# Reading an antibody interface with HPr

The starting design is an antibody Fv set against HPr, a phosphocarrier protein from Bacillota. Its light chain rests on a largely hydrophobic face formed by the target's helices, while its heavy chain reaches polar strands and neighbouring loops.

Target sequence: MVEEKVIIVNDEGLHARPAARYLQEAIKYQCDITLIKDNVEYDGKSILSILSMGAFKGSEITIRCNGDDEKAALENLKDFIENELH

Starting design: VH: QVQLVQSGAEVKKPGASVKVSCKASGYNAINADFHWVRQAPGQGLEWMGRIYRLRPEPKYAPRLQDRVTMTRDTSTSTVYMELSSLRSEDTAVYYCARQGGDSMEYWGQGTTVTVSS VL: DVVMTQSPLSLPVTLGQPASISCKSSQSLLYDDEFNILNWFQQRPGQSPRRLIYWASDRSSGVPDRFSGSGSGTDFTLKISRVEAEDVGVYYCMQSLEAPHTFGQGTRLEIK

Structure prediction before any mutation:
Amino acid sequence: MVEEKVIIVNDEGLHARPAARYLQEAIKYQCDITLIKDNVEYDGKSILSILSMGAFKGSEITIRCNGDDEKAALENLKDFIENELH
Amino acid sequence: QVQLVQSGAEVKKPGASVKVSCKASGYNAINADFHWVRQAPGQGLEWMGRIYRLRPEPKYAPRLQDRVTMTRDTSTSTVYMELSSLRSEDTAVYYCARQGGDSMEYWGQGTTVTVSS
Amino acid sequence: DVVMTQSPLSLPVTLGQPASISCKSSQSLLYDDEFNILNWFQQRPGQSPRRLIYWASDRSSGVPDRFSGSGSGTDFTLKISRVEAEDVGVYYCMQSLEAPHTFGQGTRLEIK
């Protein structure tokens, strides 16, 4: 199990098209992906779960990955949220 | 690949309870949300409830909530649905389904429950 | 509860011809101005349901591209561009936006 914190930097946050783009990356991995905001856990492979987080620009979230590809998933998803989320 | 194998058919009397099992096999199969859906003979599909990976409390359909219990046993990779106070209208095929993305991607083979006097 | 209404309920089709199934919801299924939380399932005779479409238009893995979904808000359509014998069965739409999740009545597709 690995995890890292990330700050949402895009204007829309994890909403609308950015959330769909994030999800398309997340479903490539076999490991469990959990997003954590304000000590609440959200399924990182569910669009309804992600949208219910209320993760907007400036939100601090934790990405937790657990499984065989956990390190690759964490590295790529953190990079995606920081640099490619539009 | 995820596979869901359900317990065998059941014949019950009115007022009894039934507990259906659903064994999930495959990589990481038990670590997901699971739904139960039933289908009365010649009828459509009815969602019964959902058990979550990340929440302790299941969500049940309001018209069943007083009679249904859904549980998970991670040590045996099995989810369960128990329906109590059975009535003849509970005669149906009961399906477990594993969430993939935001809905039911993988389905068990179904378990026939017959409630008759 | 969100009511899902399908039409037609019975759909005889000639092999190789297109088929179209309508699904209407009593409330908008558009969430966050982007996602329609609408699914399509196929149930072949004697089999468990199989998911075909999620988010109104995205095909599940292994689903042939002759199946397509469209629509937004309250009006949705499943199309089969060229019906094959293996497509016989009952098709259900389902909303998964709100609990209880609810299905349409089903559309029985038959080869005439």

All structures and binding effects here are computed predictions, not experimental findings. Binder residues carry H: for the heavy chain or L: for the light chain, target residues have no prefix, and numbering runs sequentially along each chain. Each candidate is built from and compared with the best design so far, called the reference.

## CDR-L1 on the helices, CDR-H2 on the strands

L:Phe35 lies against Ala20, Ile47 and Leu51. Is predicted binding preserved, improved or reduced following L:F35I?

Result: Preserved, and the reference stays. Isoleucine loses Leu51 but keeps Ala20 and Ile47, so a smaller hydrophobic side chain seems sufficient.

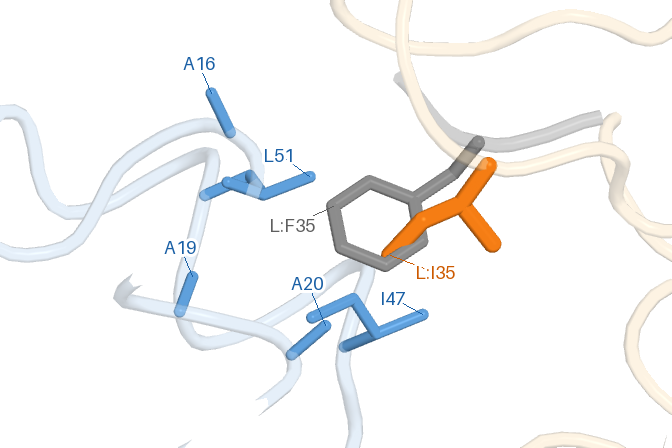
L:F35I near Ala20, Ile47 and Leu51, with the old side chain gray, the new one orange and target residues blue. Throughout, dashed lines are the polar contacts of just the one model drawn; some don't hold up in repeat predictions, and the text doesn't count them.

H:Leu54 rests on the strand residues Thr34, Glu41, Tyr42 and Asp43. Should H:L54I be considered a predicted gain in binding?

Result: No, it is neutral, and leucine stays. Isoleucine keeps every partner but Tyr42, probably because it offers similar nonpolar bulk.

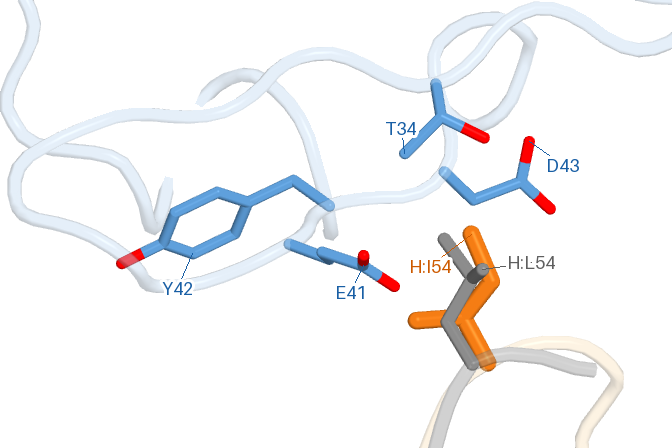
H:L54I beside Thr34, Glu41, Tyr42 and Asp43.

H:L54S replaces the same leucine with a small, polar serine. Which tag fits its predicted binding: better, worse or tie?

Result: Worse, by a wide margin. Serine only grazes Val40 and Glu41. Next door, H:Arg53 loses its Asp43 salt bridge and its hydrogen bond to the Ile33 backbone, and H:Arg55 lets go of the Glu41 backbone. Bulk at this position may seat the whole loop.

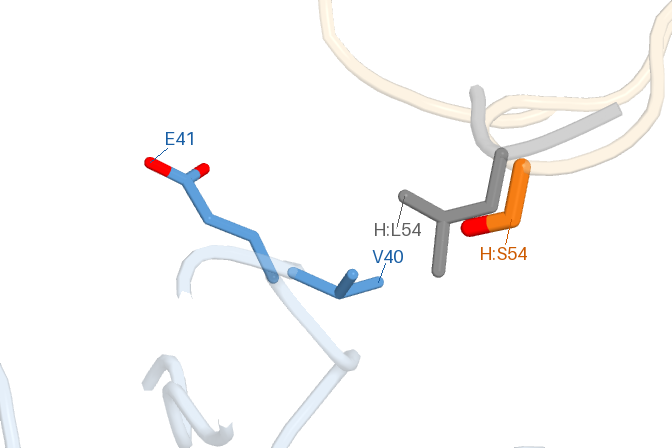
H:L54S near Val40 and Glu41, with the old binder laid onto the new pose.

## The heavy-chain loops around Ile27 and Thr34

H:Gly100, in CDR-H3, makes no lasting contact with HPr. Does H:G100H undermine what the reference is predicted to do well?

Result: No, it builds on it and becomes the reference. Histidine lies against Ile27 and Lys45 and hydrogen-bonds to the Ile27 backbone, apparently filling unused space. Elsewhere, H:Asn28 gains a hydrogen bond to the Asn66 backbone and L:Asp58 one to Gln24, while H:Arg55 loses its bond to Glu41.

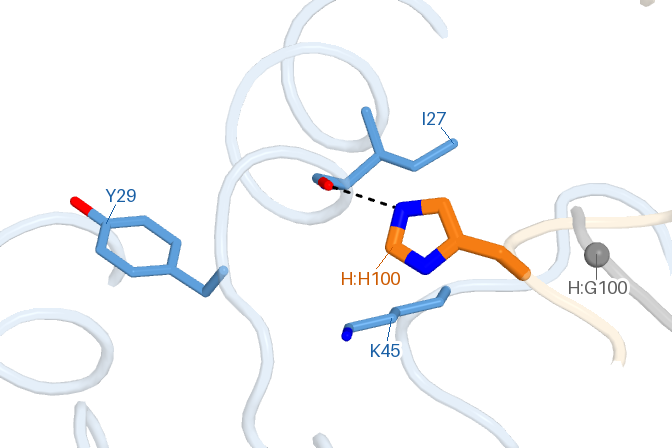
H:G100H with Ile27, Tyr29 and Lys45.

H:Arg53 now forms salt bridges with Asp32 and Asp43, and hydrogen bonds with Thr34 and the Ile33 backbone. Is H:R53N expected to preserve, improve or reduce binding?

Result: Predicted binding is reduced. The short, neutral asparagine finds no steady partner, H:Asn28 loses Asp32, and H:His100 no longer rests on Lys45. Giving up this polar network, with little in return, is the likely cost.

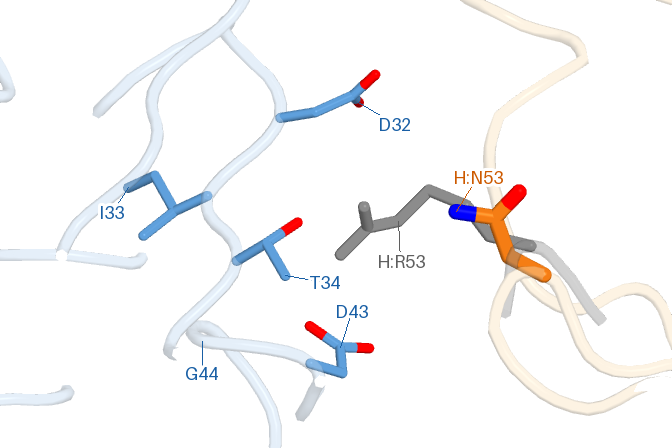
H:R53N with Asp32, Ile33, Thr34 and Asp43.

## The surface from Ala16 to Leu51

L:Tyr31 covers Leu48 and Leu51. Should L:Y31V count as a gain-of-binding variant in the model?

Result: Yes, it gains predicted binding and becomes the reference. Valine touches the same two leucines. Nearby, L:Asp32 bonds to the Ala16 backbone, L:Glu34 reaches Ala20 and L:Phe35 reaches Leu23, although some heavy-chain contacts lapse. A compact side chain may let CDR-L1 settle more snugly.

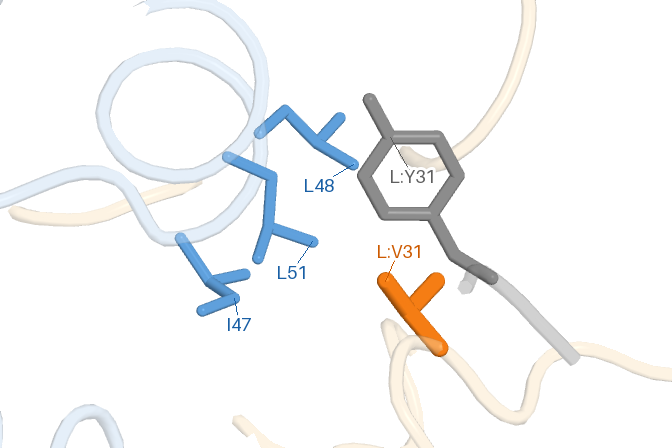
L:Y31V beside Ile47, Leu48 and Leu51.

H:Asp102 sits against Ser46, hydrogen-bonding to it and to the Ile47 backbone. Would you tag the prediction for H:D102I better, worse or tie?

Result: Far worse. Isoleucine touches Ile47, but its side chain cannot make those bonds, and H:Asp33 ends up near the like-charged Asp43. Aspartate probably caps the helix starting at Ile47, where exposed backbone NH groups welcome a carboxylate.

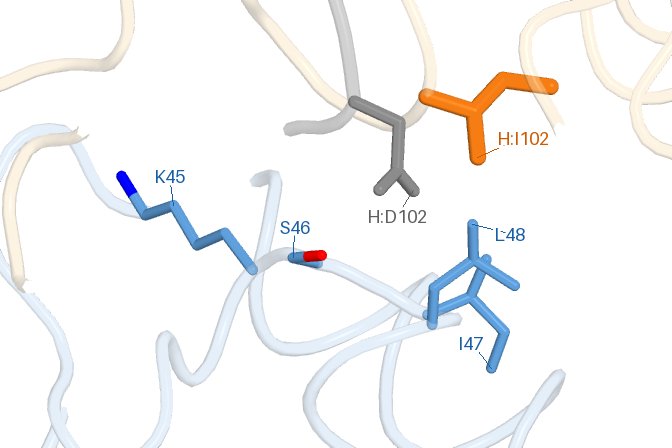
H:D102I with Ser46, Ile47 and Leu48.

H:Arg53 holds Ile33, Thr34 and Asp43, while L:Glu34 lies along Ala16, Arg17 and Ala20. Does pairing H:R53Y with L:E34F undermine the reference's modelled binding?

Result: No, it keeps pace, though neither change is kept. Tyrosine makes no steady contact, phenylalanine retains Ala16 and Arg17, and H:Asp102 picks up Leu48. Both changes may be mild, or one may offset the other.

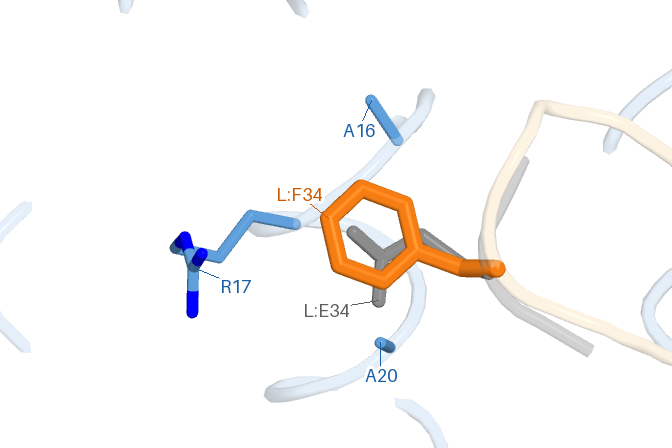
L:E34F beside Ala16, Arg17 and Ala20.

L:Asp32 bonds to the Ala16 backbone and touches Leu51. With L:D32Y accompanying H:R53Y instead, is predicted binding preserved, improved or reduced?

Result: Sharply reduced. H:Tyr53 again lacks a steady partner. L:Tyr32 bonds to the Leu14 backbone and spreads over His15, Ala16, Ala19, Ile47 and Leu51, while L:Glu34 loses Ala16. The previous candidate casts suspicion on L:D32Y without isolating it, and the broader contacts do not explain the drop.

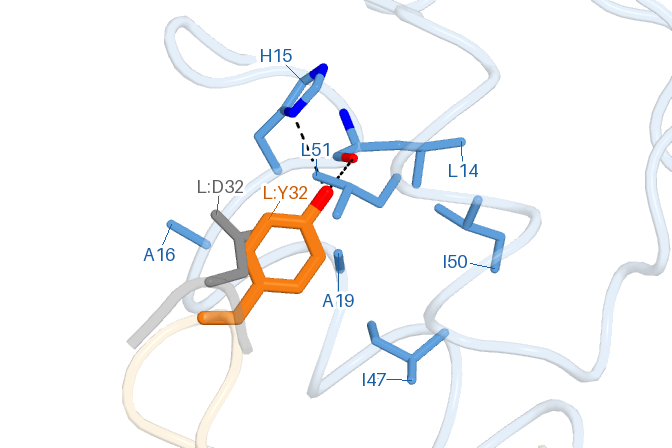
L:D32Y among Leu14, His15, Ala16, Ala19, Ile47 and Leu51.

In the current reference, L:Phe35 touches Ala19, Ala20, Leu23 and Ile47. Should L:F35I be considered a predicted gain in this setting?

Result: No, it is neutral, and phenylalanine stays. Isoleucine again keeps Ala20 and Ile47, suggesting that the ring's extra reach adds little.

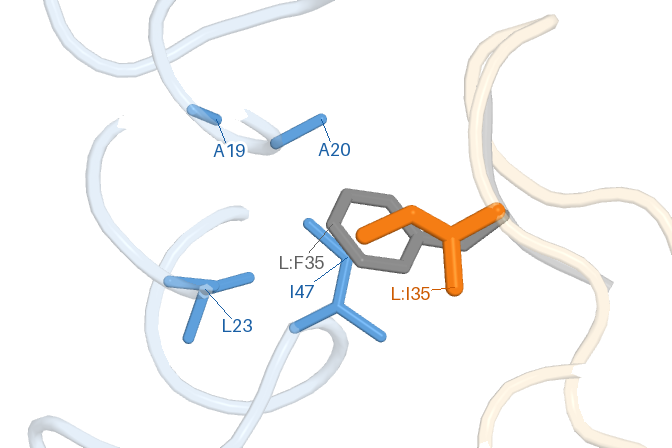
L:F35I with Ala19, Ala20, Leu23 and Ile47.

## The strands and their margins

H:Asn28, in CDR-H1, hydrogen-bonds to the target's Asp32. Is the prediction for H:N28H better, worse or a tie?

Result: A tie, so asparagine stays. Histidine instead rests on Asn66 and bonds to it, plausibly an even exchange of polar partners.

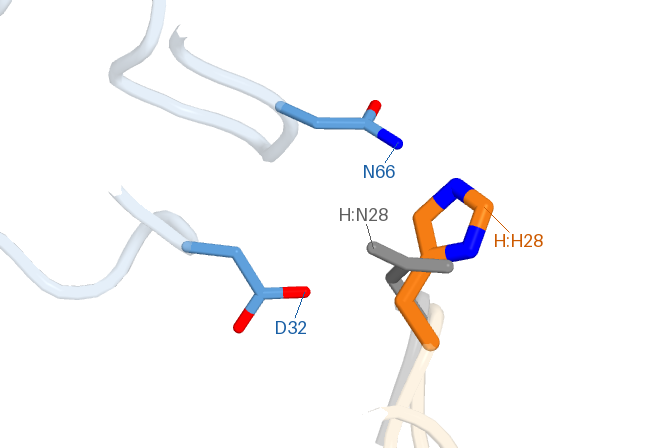
H:N28H with Asp32 and Asn66.

H:Leu54 still covers Thr34, Glu41, Tyr42 and Asp43, and the framework residue L:Tyr54 touches Ile27. Do H:L54F and L:Y54L together undermine the reference's predicted binding?

Result: No, they build on it, and both enter the reference. Phenylalanine covers Thr34, Glu41 and Tyr42, and leucine keeps Ile27. H:Tyr27 gains Asn66, while H:Arg53 loses Ile33 and Asp43. A better nonpolar fit is plausible, but neither change can be credited alone.

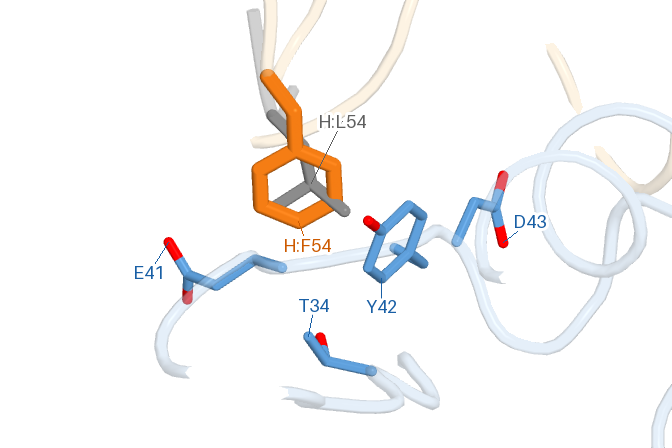
H:L54F beside Thr34, Glu41, Tyr42 and Asp43.

H:Arg98, in CDR-H3, forms a salt bridge with Asp32. Is computed binding preserved, improved or reduced following H:R98K?

Result: Preserved, with the reference unchanged. Lysine makes no lasting contact, and H:Arg53 loses its bond to Thr34. The bridge seems to contribute little, perhaps because water competes for both charges.

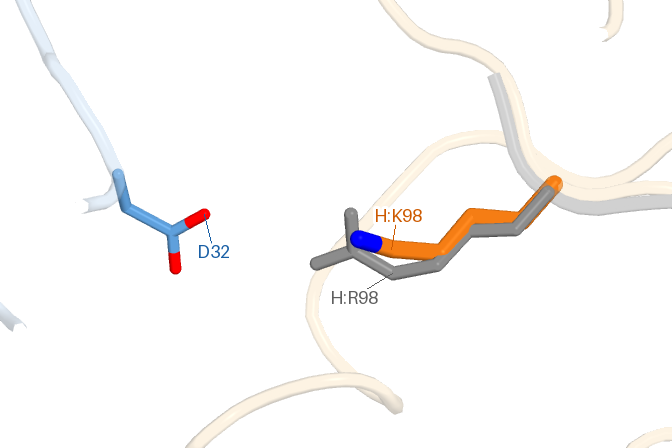
H:R98K with the target's Asp32.

## The light chain along the helices

L:Asp32 touches His15 and Leu51 and bonds to the Ala16 backbone, while L:Leu54 rests on Ile27. Should L:D32S with L:L54Q be considered a gain-of-binding variant?

Result: No, it loses predicted binding. Serine keeps Ala16 and Leu51 but loses His15, and glutamine only brushes Ile27. Either the missing charge near a helix start or the thinner hydrophobic contact could be responsible.

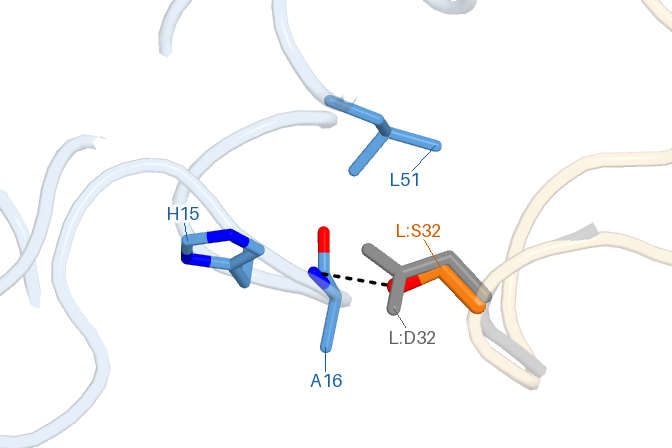
L:D32S with His15, Ala16 and Leu51.

L:Trp55, in CDR-L2, spans Leu23, Ile27 and Ile47. Which tag suits the modelled binding of L:W55D: better, worse or tie?

Result: Worse. Aspartate reaches only Ile47, and L:Val31 comes away from Leu48 and Leu51. A small charged group is probably a poor substitute for a broad ring on this hydrophobic patch.

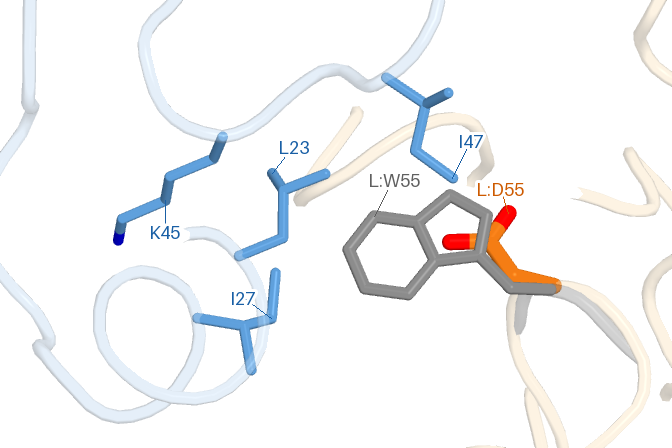
L:W55D with Leu23, Ile27 and Ile47.

## CDR-H2 beside Thr34

H:Arg53 now has a hydrogen bond to Thr34. Does the charge reversal H:R53E undermine what the reference is predicted to do well?

Result: No, it keeps pace, and arginine stays. Glutamate finds no steady partner, and H:Asn28 loses Asp32. Arginine has already shed its salt bridges in this reference, which may explain why replacing it costs less here than with H:R53N.

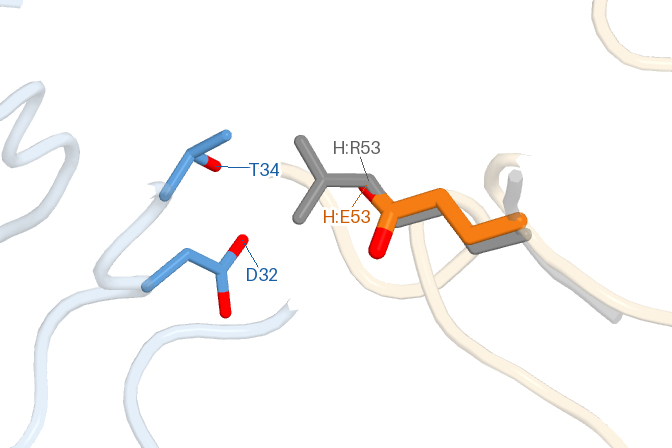
H:R53E near Asp32 and Thr34.

## The whole interface

The best design carries H:G100H, L:Y31V, H:L54F and L:Y54L, and is predicted to bind far better than the start, with a confidently modelled interface.

Final design: VH: QVQLVQSGAEVKKPGASVKVSCKASGYNAINADFHWVRQAPGQGLEWMGRIYRFRPEPKYAPRLQDRVTMTRDTSTSTVYMELSSLRSEDTAVYYCARQHGDSMEYWGQGTTVTVSS VL: DVVMTQSPLSLPVTLGQPASISCKSSQSLLVDDEFNILNWFQQRPGQSPRRLILWASDRSSGVPDRFSGSGSGTDFTLKISRVEAEDVGVYYCMQSLEAPHTFGQGTRLEIK

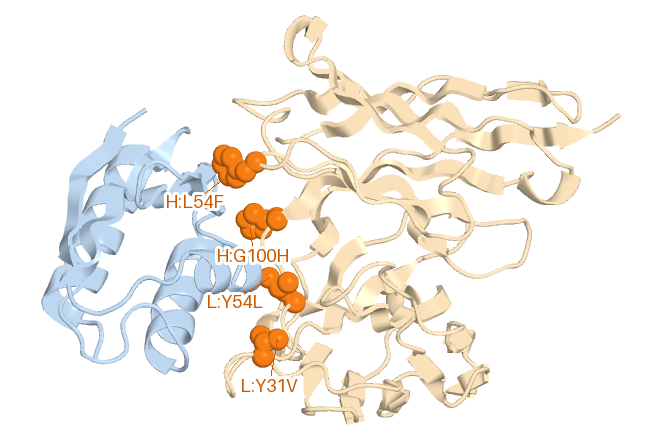
The final complex, with HPr pale blue, the binder pale orange and side chains that differ from the start as orange spheres.

What, then, does HPr want from a binder? The predictions favor aspartate at H:102 to bond with Ser46 and the adjoining helix backbone, and histidine over glycine at H:100 to reach Ile27 and Lys45. On the strands they favor hydrophobic bulk at H:54, best seen as phenylalanine combined with leucine at L:54. On the helices they favor broad tryptophan at L:55 and compact valine at L:31, with either phenylalanine or isoleucine at L:35.

They tolerate the changes tried at H:28 and H:98, while the value of H:Arg53 appears to depend on its surroundings. Keeping L:Asp32 and a nonpolar L:54 is prudent, though that evidence comes only from paired changes. Above all, the predictions argue against putting small polar or charged side chains at H:54 or L:55, and against trading the hydrogen bonds of H:Asp102 for nonpolar contact.